# Nanobody mutations against an MmcQ/YjbR family protein

The target is an MmcQ/YjbR family DNA-binding protein from Streptosporangium. Its site comprises helical surfaces and an adjoining loop, where hydrophobic side chains lie among charged ones.

Target sequence: MAVVDDVRALGIELERSYHAYVRGRLKFRVGQIVYAAFSVDESVMGFAFPKEERAALVVGDPRKFQMPAASELRFNWVHADLALLEPAEAREFVVDAWRMVVPNKLSRAYDLAHPDGPG

Starting nanobody: QVQLQESGGGLVQAGGSLRLSCAASGTTDDIFVMGWYRQAPGKERELVAGIAGTGITMYADSVKGRFTISRDNAKNTVYLQMNSLKPEDTAVYYCAVWILRLRGRIPLRSYWGQGTQVTVSS

Computed backbone of the complex, before any changes:
């Protein structure tokens, strides 16, 4: 069972990443790009994920993963219920979302520094 | 390494039927989702149908009622029964599988077949 505190530190520790709050909602950003965002009650994580492939997550486990809102469908974005993720799983999704918004060399540098992943 | 072998494509007249098959090999992990995508010339690749190990399915609106996806989990094989085919169904059809990994750096890995041509003549 994951909570926002299982991933909160990644939102700062990942290269170029920082926290932002918009109307009380935590977001992880690189520059102007939001790659993870949390509902007000912090039960749902939205995160960058290839829009061509997100239907596979939802079909595979529709309790855990949901399509984003209609206004978000054009973006590379998907939702997950944090309570249904393991903490390690949630961390992996956050790192993968971050990889989508940074140059490949930063993604590779991360892999060299973390051969076993984010923990 | 995961390998996908697609079969069943070909040329068919409008109104006809084809059945695509795709067998996945090279893994002992359970396959989370299997599915079919298609790409027509000059268009983006689009999802046609997907099926989870639990049997949950999803279809593109353009194929609902005409196509049926199924899978045989013992054989790691997915099927697409395509009925009432239309010229607009003409595309290369790709088998895809997703394996959910709880350790390592990628929680979901996708693997794609080489594609099989489906041509529907009027």
């Amino acid at each position: 069972m994951a909570v926002v505190d299982d991933v909160r530190a990644l939102g700062i520790e990942l290269e170029r990443s920082y926290h932002a709050y918009v109307r009380g909602r935590l977001k992880f950003r690189v520059g102007q790009i939001v790659y993870a965002a949390f509902s007000v009650d912090e039960s749902v994580m939205g995160f960058a994920f290839p829009k061509e492939e997100r239907a596979a997550l939802v079909v595979g486990d529709p309790r855990k993963f949901q399509m984003p809102a209609a206004s978000e469908l054009r973006f590379n974005w998907v939702h997950a219920d944090l309570a249904l993720l393991e903490p390690a799983e949630a961390r992996e999704f956050v790192v993968d979302a971050w990889r989508m918004v940074v140059p490949n060399k930063l993604s590779r540098a991360y892999d060299l520094a973390h051969p076993d992943g984010p923990g | 390494q995961v390998q996908l072998q697609e079969s069943g494509g070909g040329l068919v007249q409008a109104g006809g039927s084809l059945r695509l098959s795709c067998a996945a090999s090279g893994t002992t992990d359970d396959i989370f989702v299997m599915g079919w995508y298609r790409q027509a010339p000059g268009k983006e690749r689009e999802l046609v149908a997907g099926i989870a190990g639990t049997g949950i399915t999803m279809y593109a609106d353009s194929v609902k009622g005409r196509f049926t996806i199924s899978r045989d989990n013992a054989k790691n094989t997915v099927y697409l029964q395509m009925n009432s085919l239309k010229p607009e169904d003409t595309a290369v059809y790709y088998c895809a599988v997703w394996i959910l990994r709880l350790r390592g750096r990628i929680p979901l890995r996708s693997y794609w077949g080489q594609g099989t041509q489906v041509t529907v003549s009027s």

Numbering is sequential along each chain and follows no antibody scheme. All structures and effects on binding come from computational prediction, not laboratory measurement. Each variant is built on the reference, the best design so far, and compared with it. Mutations are always in the nanobody.

## V33I and I106V

The prediction for V33I with I106V is a large loss in affinity. In the reference, CDR1 residue V33 rests against target A56 and V59, while CDR3 residue I106 only grazes target E92 and D96. The variant cannot be placed reliably. A larger side chain may crowd position 33, but the mutations are not separated.

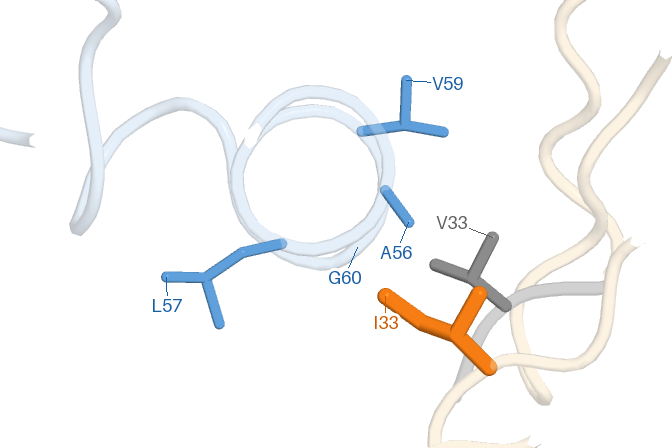
V33I near target A56, L57, V59 and G60, with the old side chain gray, the new one orange and target residues blue. Each close-up shows one of several predicted models, with close polar atoms joined by dashes; the text follows the consensus of the predictions, so the two can differ.

## A52K and L108F

The A52K/L108F variant is predicted to bind much less strongly than the reference. A52 in CDR2 lies against target V59 and G60, and L108 in CDR3 meets target L57. Both replacements add bulk, and lysine brings charge to a nonpolar contact. Either could explain why no dependable binding mode emerges.

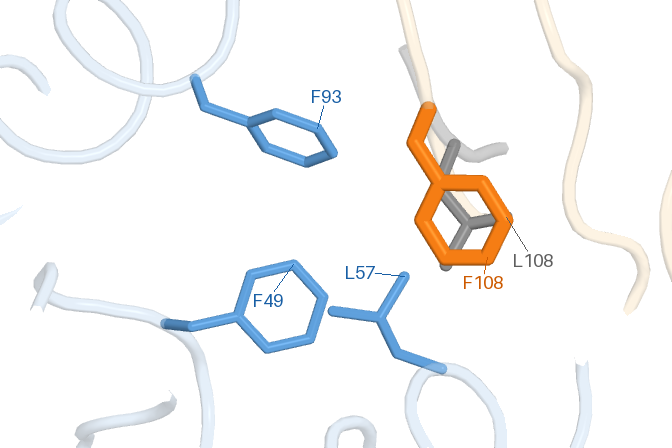
L108F near target F49, L57 and F93.

## F32V and L100V

Against the reference, F32V with L100V is computed to be weaker. F32 in CDR1 covers target L57, G60 and D61, whereas valine only brushes G60. In CDR3, position 100 loses its marginal contact with target E89. Nanobody M58 gains a contact with target A55, which apparently does not offset the reduced coverage.

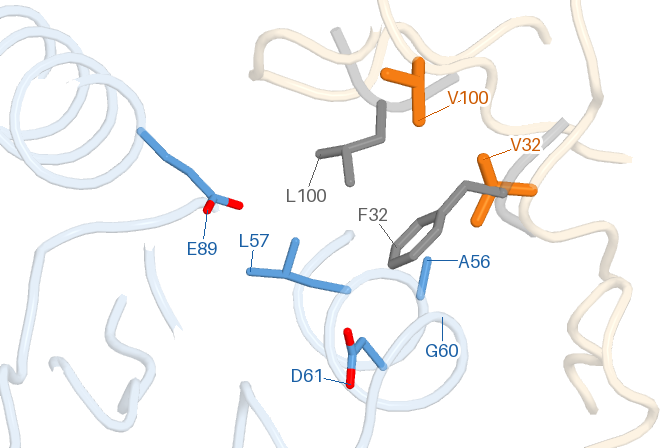
F32V and L100V near target A56, L57, G60, D61 and E89.

## F32L and L100T

Predicted binding strength for F32L with L100T is far lower than for the reference. Leucine replaces the ring lying over target L57, G60 and D61, and threonine puts a short polar group near target E89. The modelled complex is too uncertain to show new contacts.

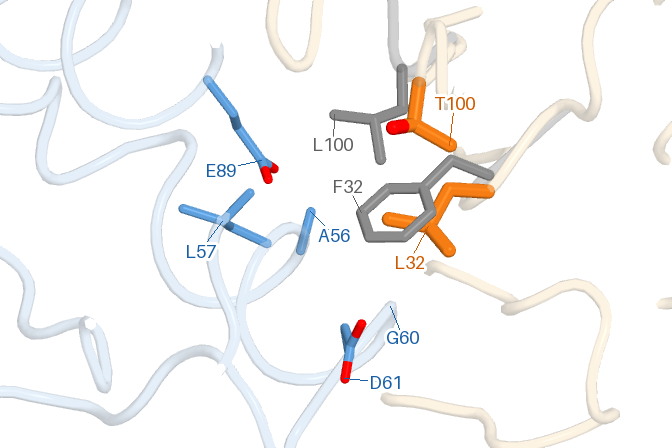
F32L and L100T near target A56, L57, G60, D61 and E89.

## F32L

The F32L variant shows much poorer predicted binding. This mutation alone leaves the placement uncertain, so the preceding loss does not require L100T. A flat ring may suit the surface around target G60 better than a branched side chain. The contacts do not explain why the valine-containing variant loses less.

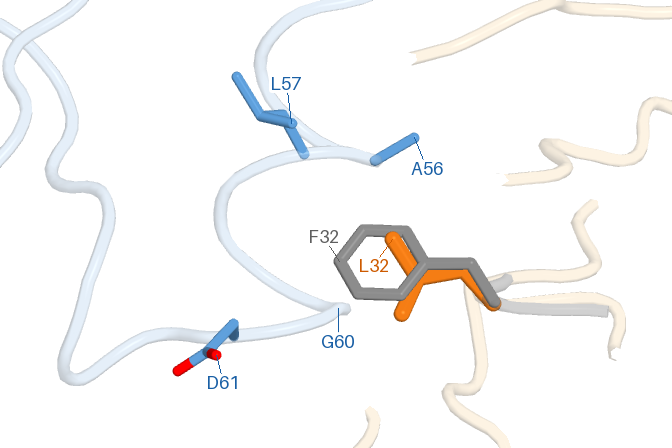
F32L near target A56, L57, G60 and D61.

## V33T and L102N

V33T with L102N probably makes no real difference to predicted affinity. T33 keeps the contact with target A56 and hydrogen-bonds to its backbone, but gives up target V59. In CDR3, N102 loses leucine's contact with target E89. Elsewhere, nanobody F32 reaches target F65, M58 meets target A55, and R45 forms a salt bridge with target E52. Gains and losses may cancel, and the starting design remains the reference.

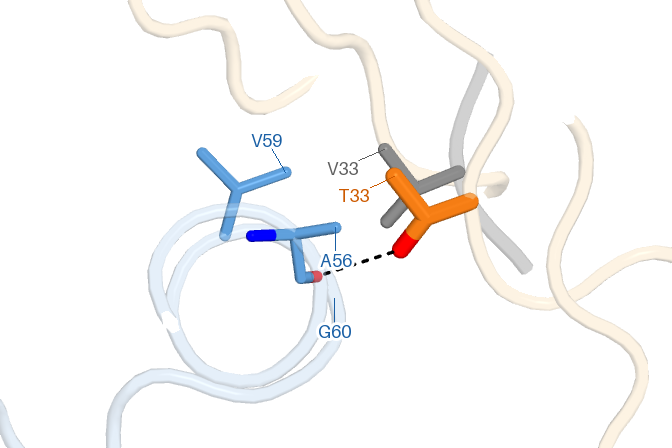
V33T near target A56, V59 and G60.

## I51N and L100F

The I51N/L100F variant is expected to bind far less strongly than the reference. I51 in CDR2 and L100 make only glancing contacts with target V59 and E89, respectively, so lost contacts hardly explain why the variant lacks a reliable placement. Position 51 usually faces a nanobody's core, where asparagine could disturb CDR2, but neither mutation is tested alone.

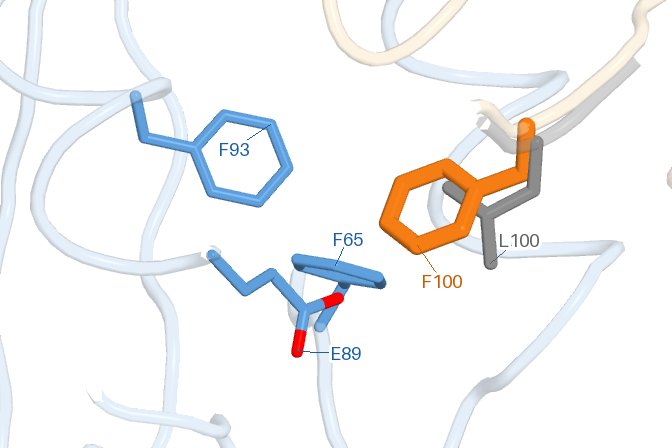
L100F near target F65, E89 and F93.

## I106L and L108G

Relative to the reference, I106L with L108G is predicted to be weaker. L106 settles against target F93 and D96, a closer contact than isoleucine makes. However, G108 has no side chain to meet target L57, and nanobody P107 loses target E92. Removing a hydrophobic anchor and loosening CDR3 may outweigh the gain.

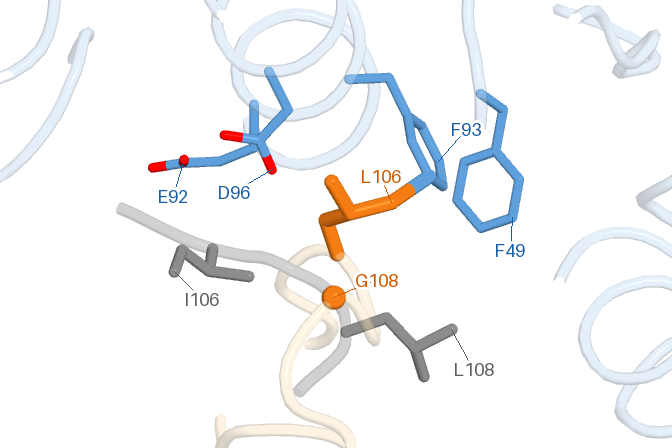
I106L and L108G near target F49, E92, F93 and D96, with the old binder superposed on the new pose.

## W98N and I106K

Computed binding strength for W98N with I106K is far higher than for the reference. In CDR3, N98 retains tryptophan's contact with target A56 but not its hydrogen bond to target E53. Nanobody Y37 also loses its hydrogen bond to the target E52 backbone. K106 replaces a marginal contact with a backbone hydrogen bond to target D96.

Lysine may complement this acidic region, and the smaller N98 may let the loop seat more easily. The contacts alone do not account for so large a gain, and neither mutation can be credited separately. Both are carried forward.

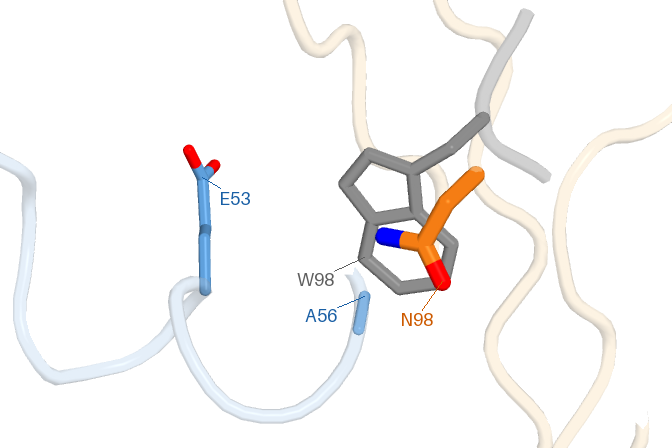
W98N near target E53 and A56.

## M58N

The M58N variant shows poorer predicted binding than the new reference. M58 in CDR2 spans target V58 and V59, while asparagine reaches only V59. Nanobody V33 also loses target A56. A long nonpolar side chain appears to cover these valines better than a short amide.

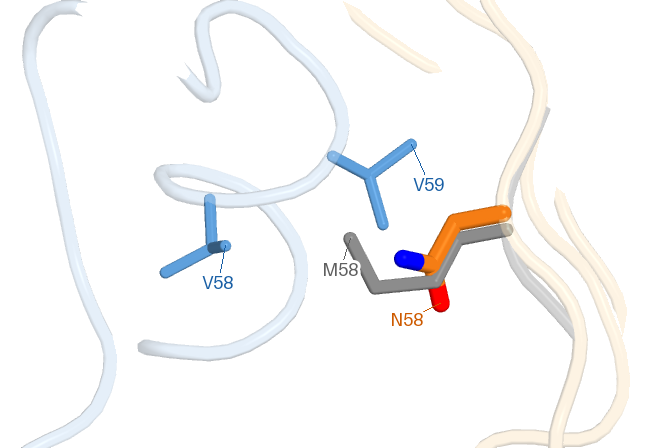
M58N near target V58 and V59.

## G104D

G104D probably costs affinity, according to the prediction. In CDR3, G104 makes a backbone hydrogen bond to target R99. Aspartate loses this bond and only skims target E92. It may restrict a turn that needs glycine's flexibility, and it brings negative charge toward an acidic surface.

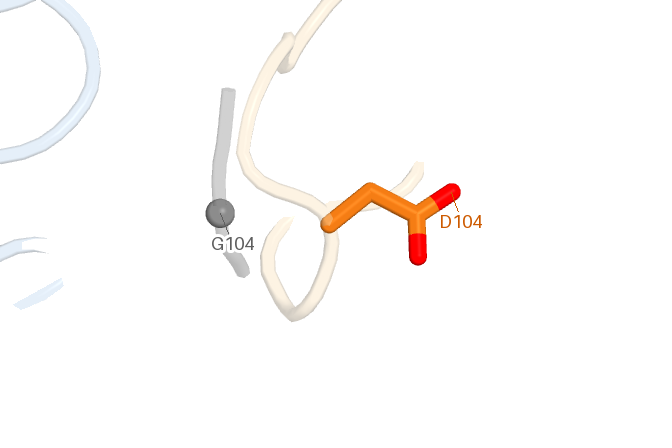
G104D, with the old binder superposed on the new pose and no target residue close enough to be drawn.

## L108N

The L108N variant is modelled as binding far less strongly than the reference. L108 now contacts both target F49 and L57, and with asparagine no trustworthy complex is obtained. This single mutation suggests that the patch needs a nonpolar partner. The earlier losses with glycine and phenylalanine, although each accompanies another mutation, are consistent with a preference for leucine's size and shape.

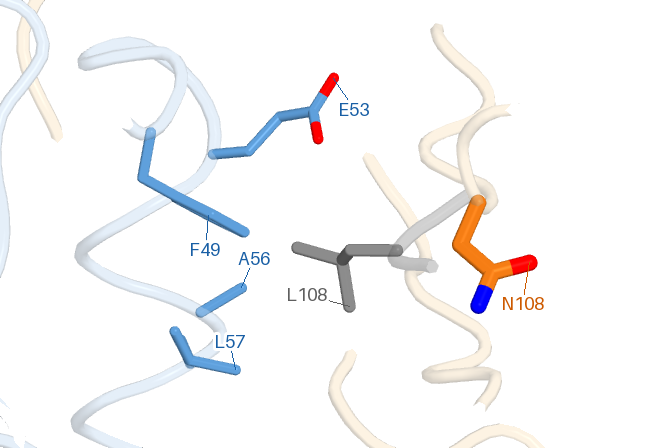
L108N near target F49, E53, A56 and L57.

## G50A and P107L

Compared with the reference, G50A with P107L is predicted to be stronger. Position 50 in CDR2 remains at the fringe of target V59. In CDR3, P107 contacts target F93 and D96, whereas leucine lies along E89, E92 and F93. Nanobody Y37 contacts target E52 and regains the hydrogen bond to its backbone, and M58 meets target A55. Nanobody F32 loses target L57, and L102 loses target E89.

Leucine's broader coverage of the helix is a plausible cause, though an effect of A50 cannot be excluded. Both mutations enter the reference.

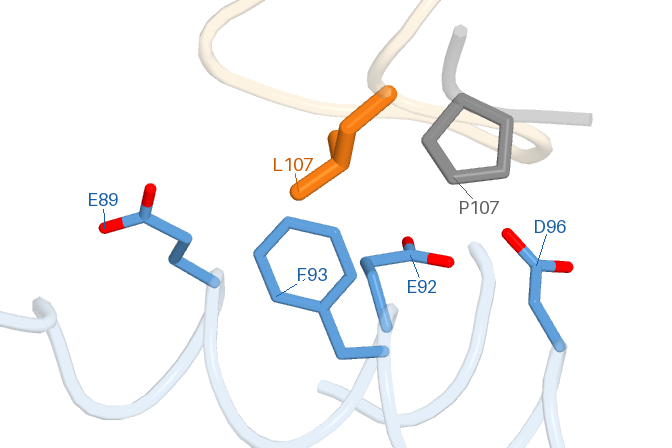
P107L near target E89, E92, F93 and D96.

## L100Y

Predicted binding strength for L100Y is higher than for the reference. Leucine only grazes target L57, but tyrosine lies against L57, F65, E89 and F93 and hydrogen-bonds to E89. Its ring seems to fill a hydrophobic recess while its hydroxyl suits the acidic edge. Because the earlier L100F is paired with I51N, the hydroxyl's own contribution remains unknown. L100Y is retained.

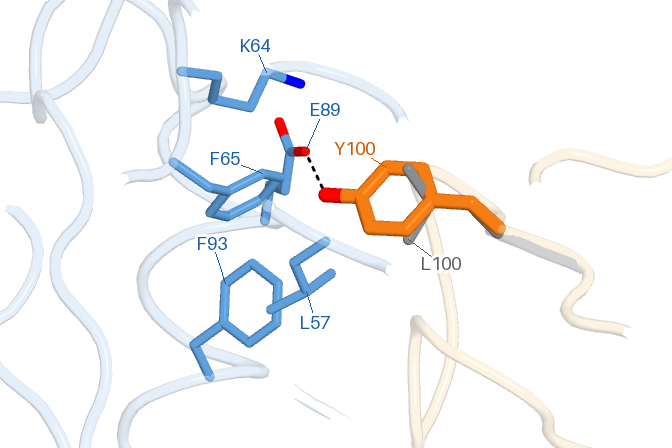
L100Y near target L57, K64, F65, E89 and F93.

## Y100Q and R105W

The Y100Q/R105W variant shows much poorer predicted binding. Q100 keeps none of tyrosine's contacts. In CDR3, R105 lies against target R99, despite their like charges, and forms a salt bridge with target D111. Tryptophan loses both and only brushes target E89 and E92. Nanobody V33 loses target V59 and K106 loses its bond to target D96, while M58 gains target M67. Both mutations remove interactions, so the loss cannot be assigned to one.

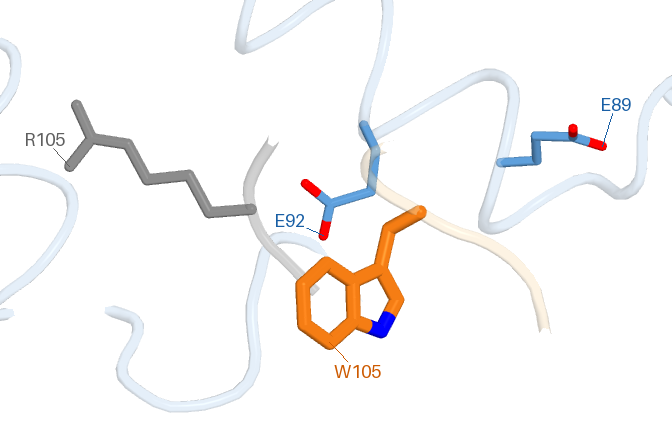
R105W near target E89 and E92, with the old binder superposed on the new pose.

## Final design and target preferences

The best design carries G50A, W98N, L100Y, I106K and P107L. Its modelled interface is confident, and its predicted binding is far stronger than that of the starting nanobody.

Final sequence: QVQLQESGGGLVQAGGSLRLSCAASGTTDDIFVMGWYRQAPGKERELVAAIAGTGITMYADSVKGRFTISRDNAKNTVYLQMNSLKPEDTAVYYCAVNIYRLRGRKLLRSYWGQGTQVTVSS

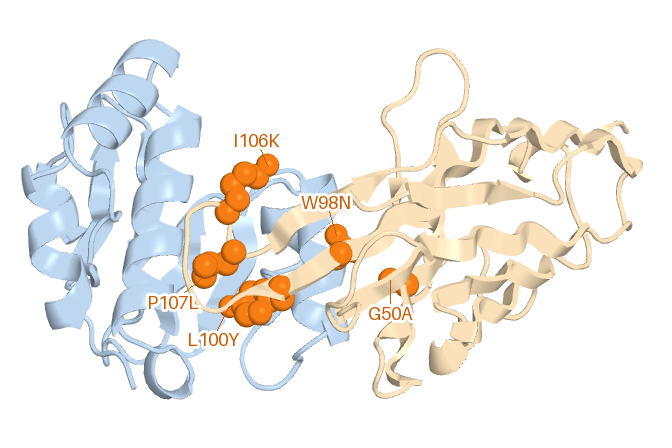
The final complex, with the target pale blue, the binder pale orange and side chains that differ from the start as orange spheres.

The predictions favor hydrophobic coverage of target F49, L57, F65 and F93, supplied by tyrosine at nanobody position 100 and leucines at 107 and 108. Along target A55 to G60, they favor phenylalanine at nanobody position 32, methionine at 58, and compact side chains at 33, 52 and 98, although the evidence for the last three comes from paired mutations.

Polar contacts surround this core. The predictions favor keeping nanobody G104, R105 and K106 beside target D96, R99 and D111. At the other edge, nanobody Y37 and R45 engage target E52, E44 pairs with target K51, and S110 bonds to target E53, although none is tested by mutation. The clearest changes to avoid, on these predictions, are short polar side chains at nanobody positions 58 and 108, leucine at 32, and aspartate at 104.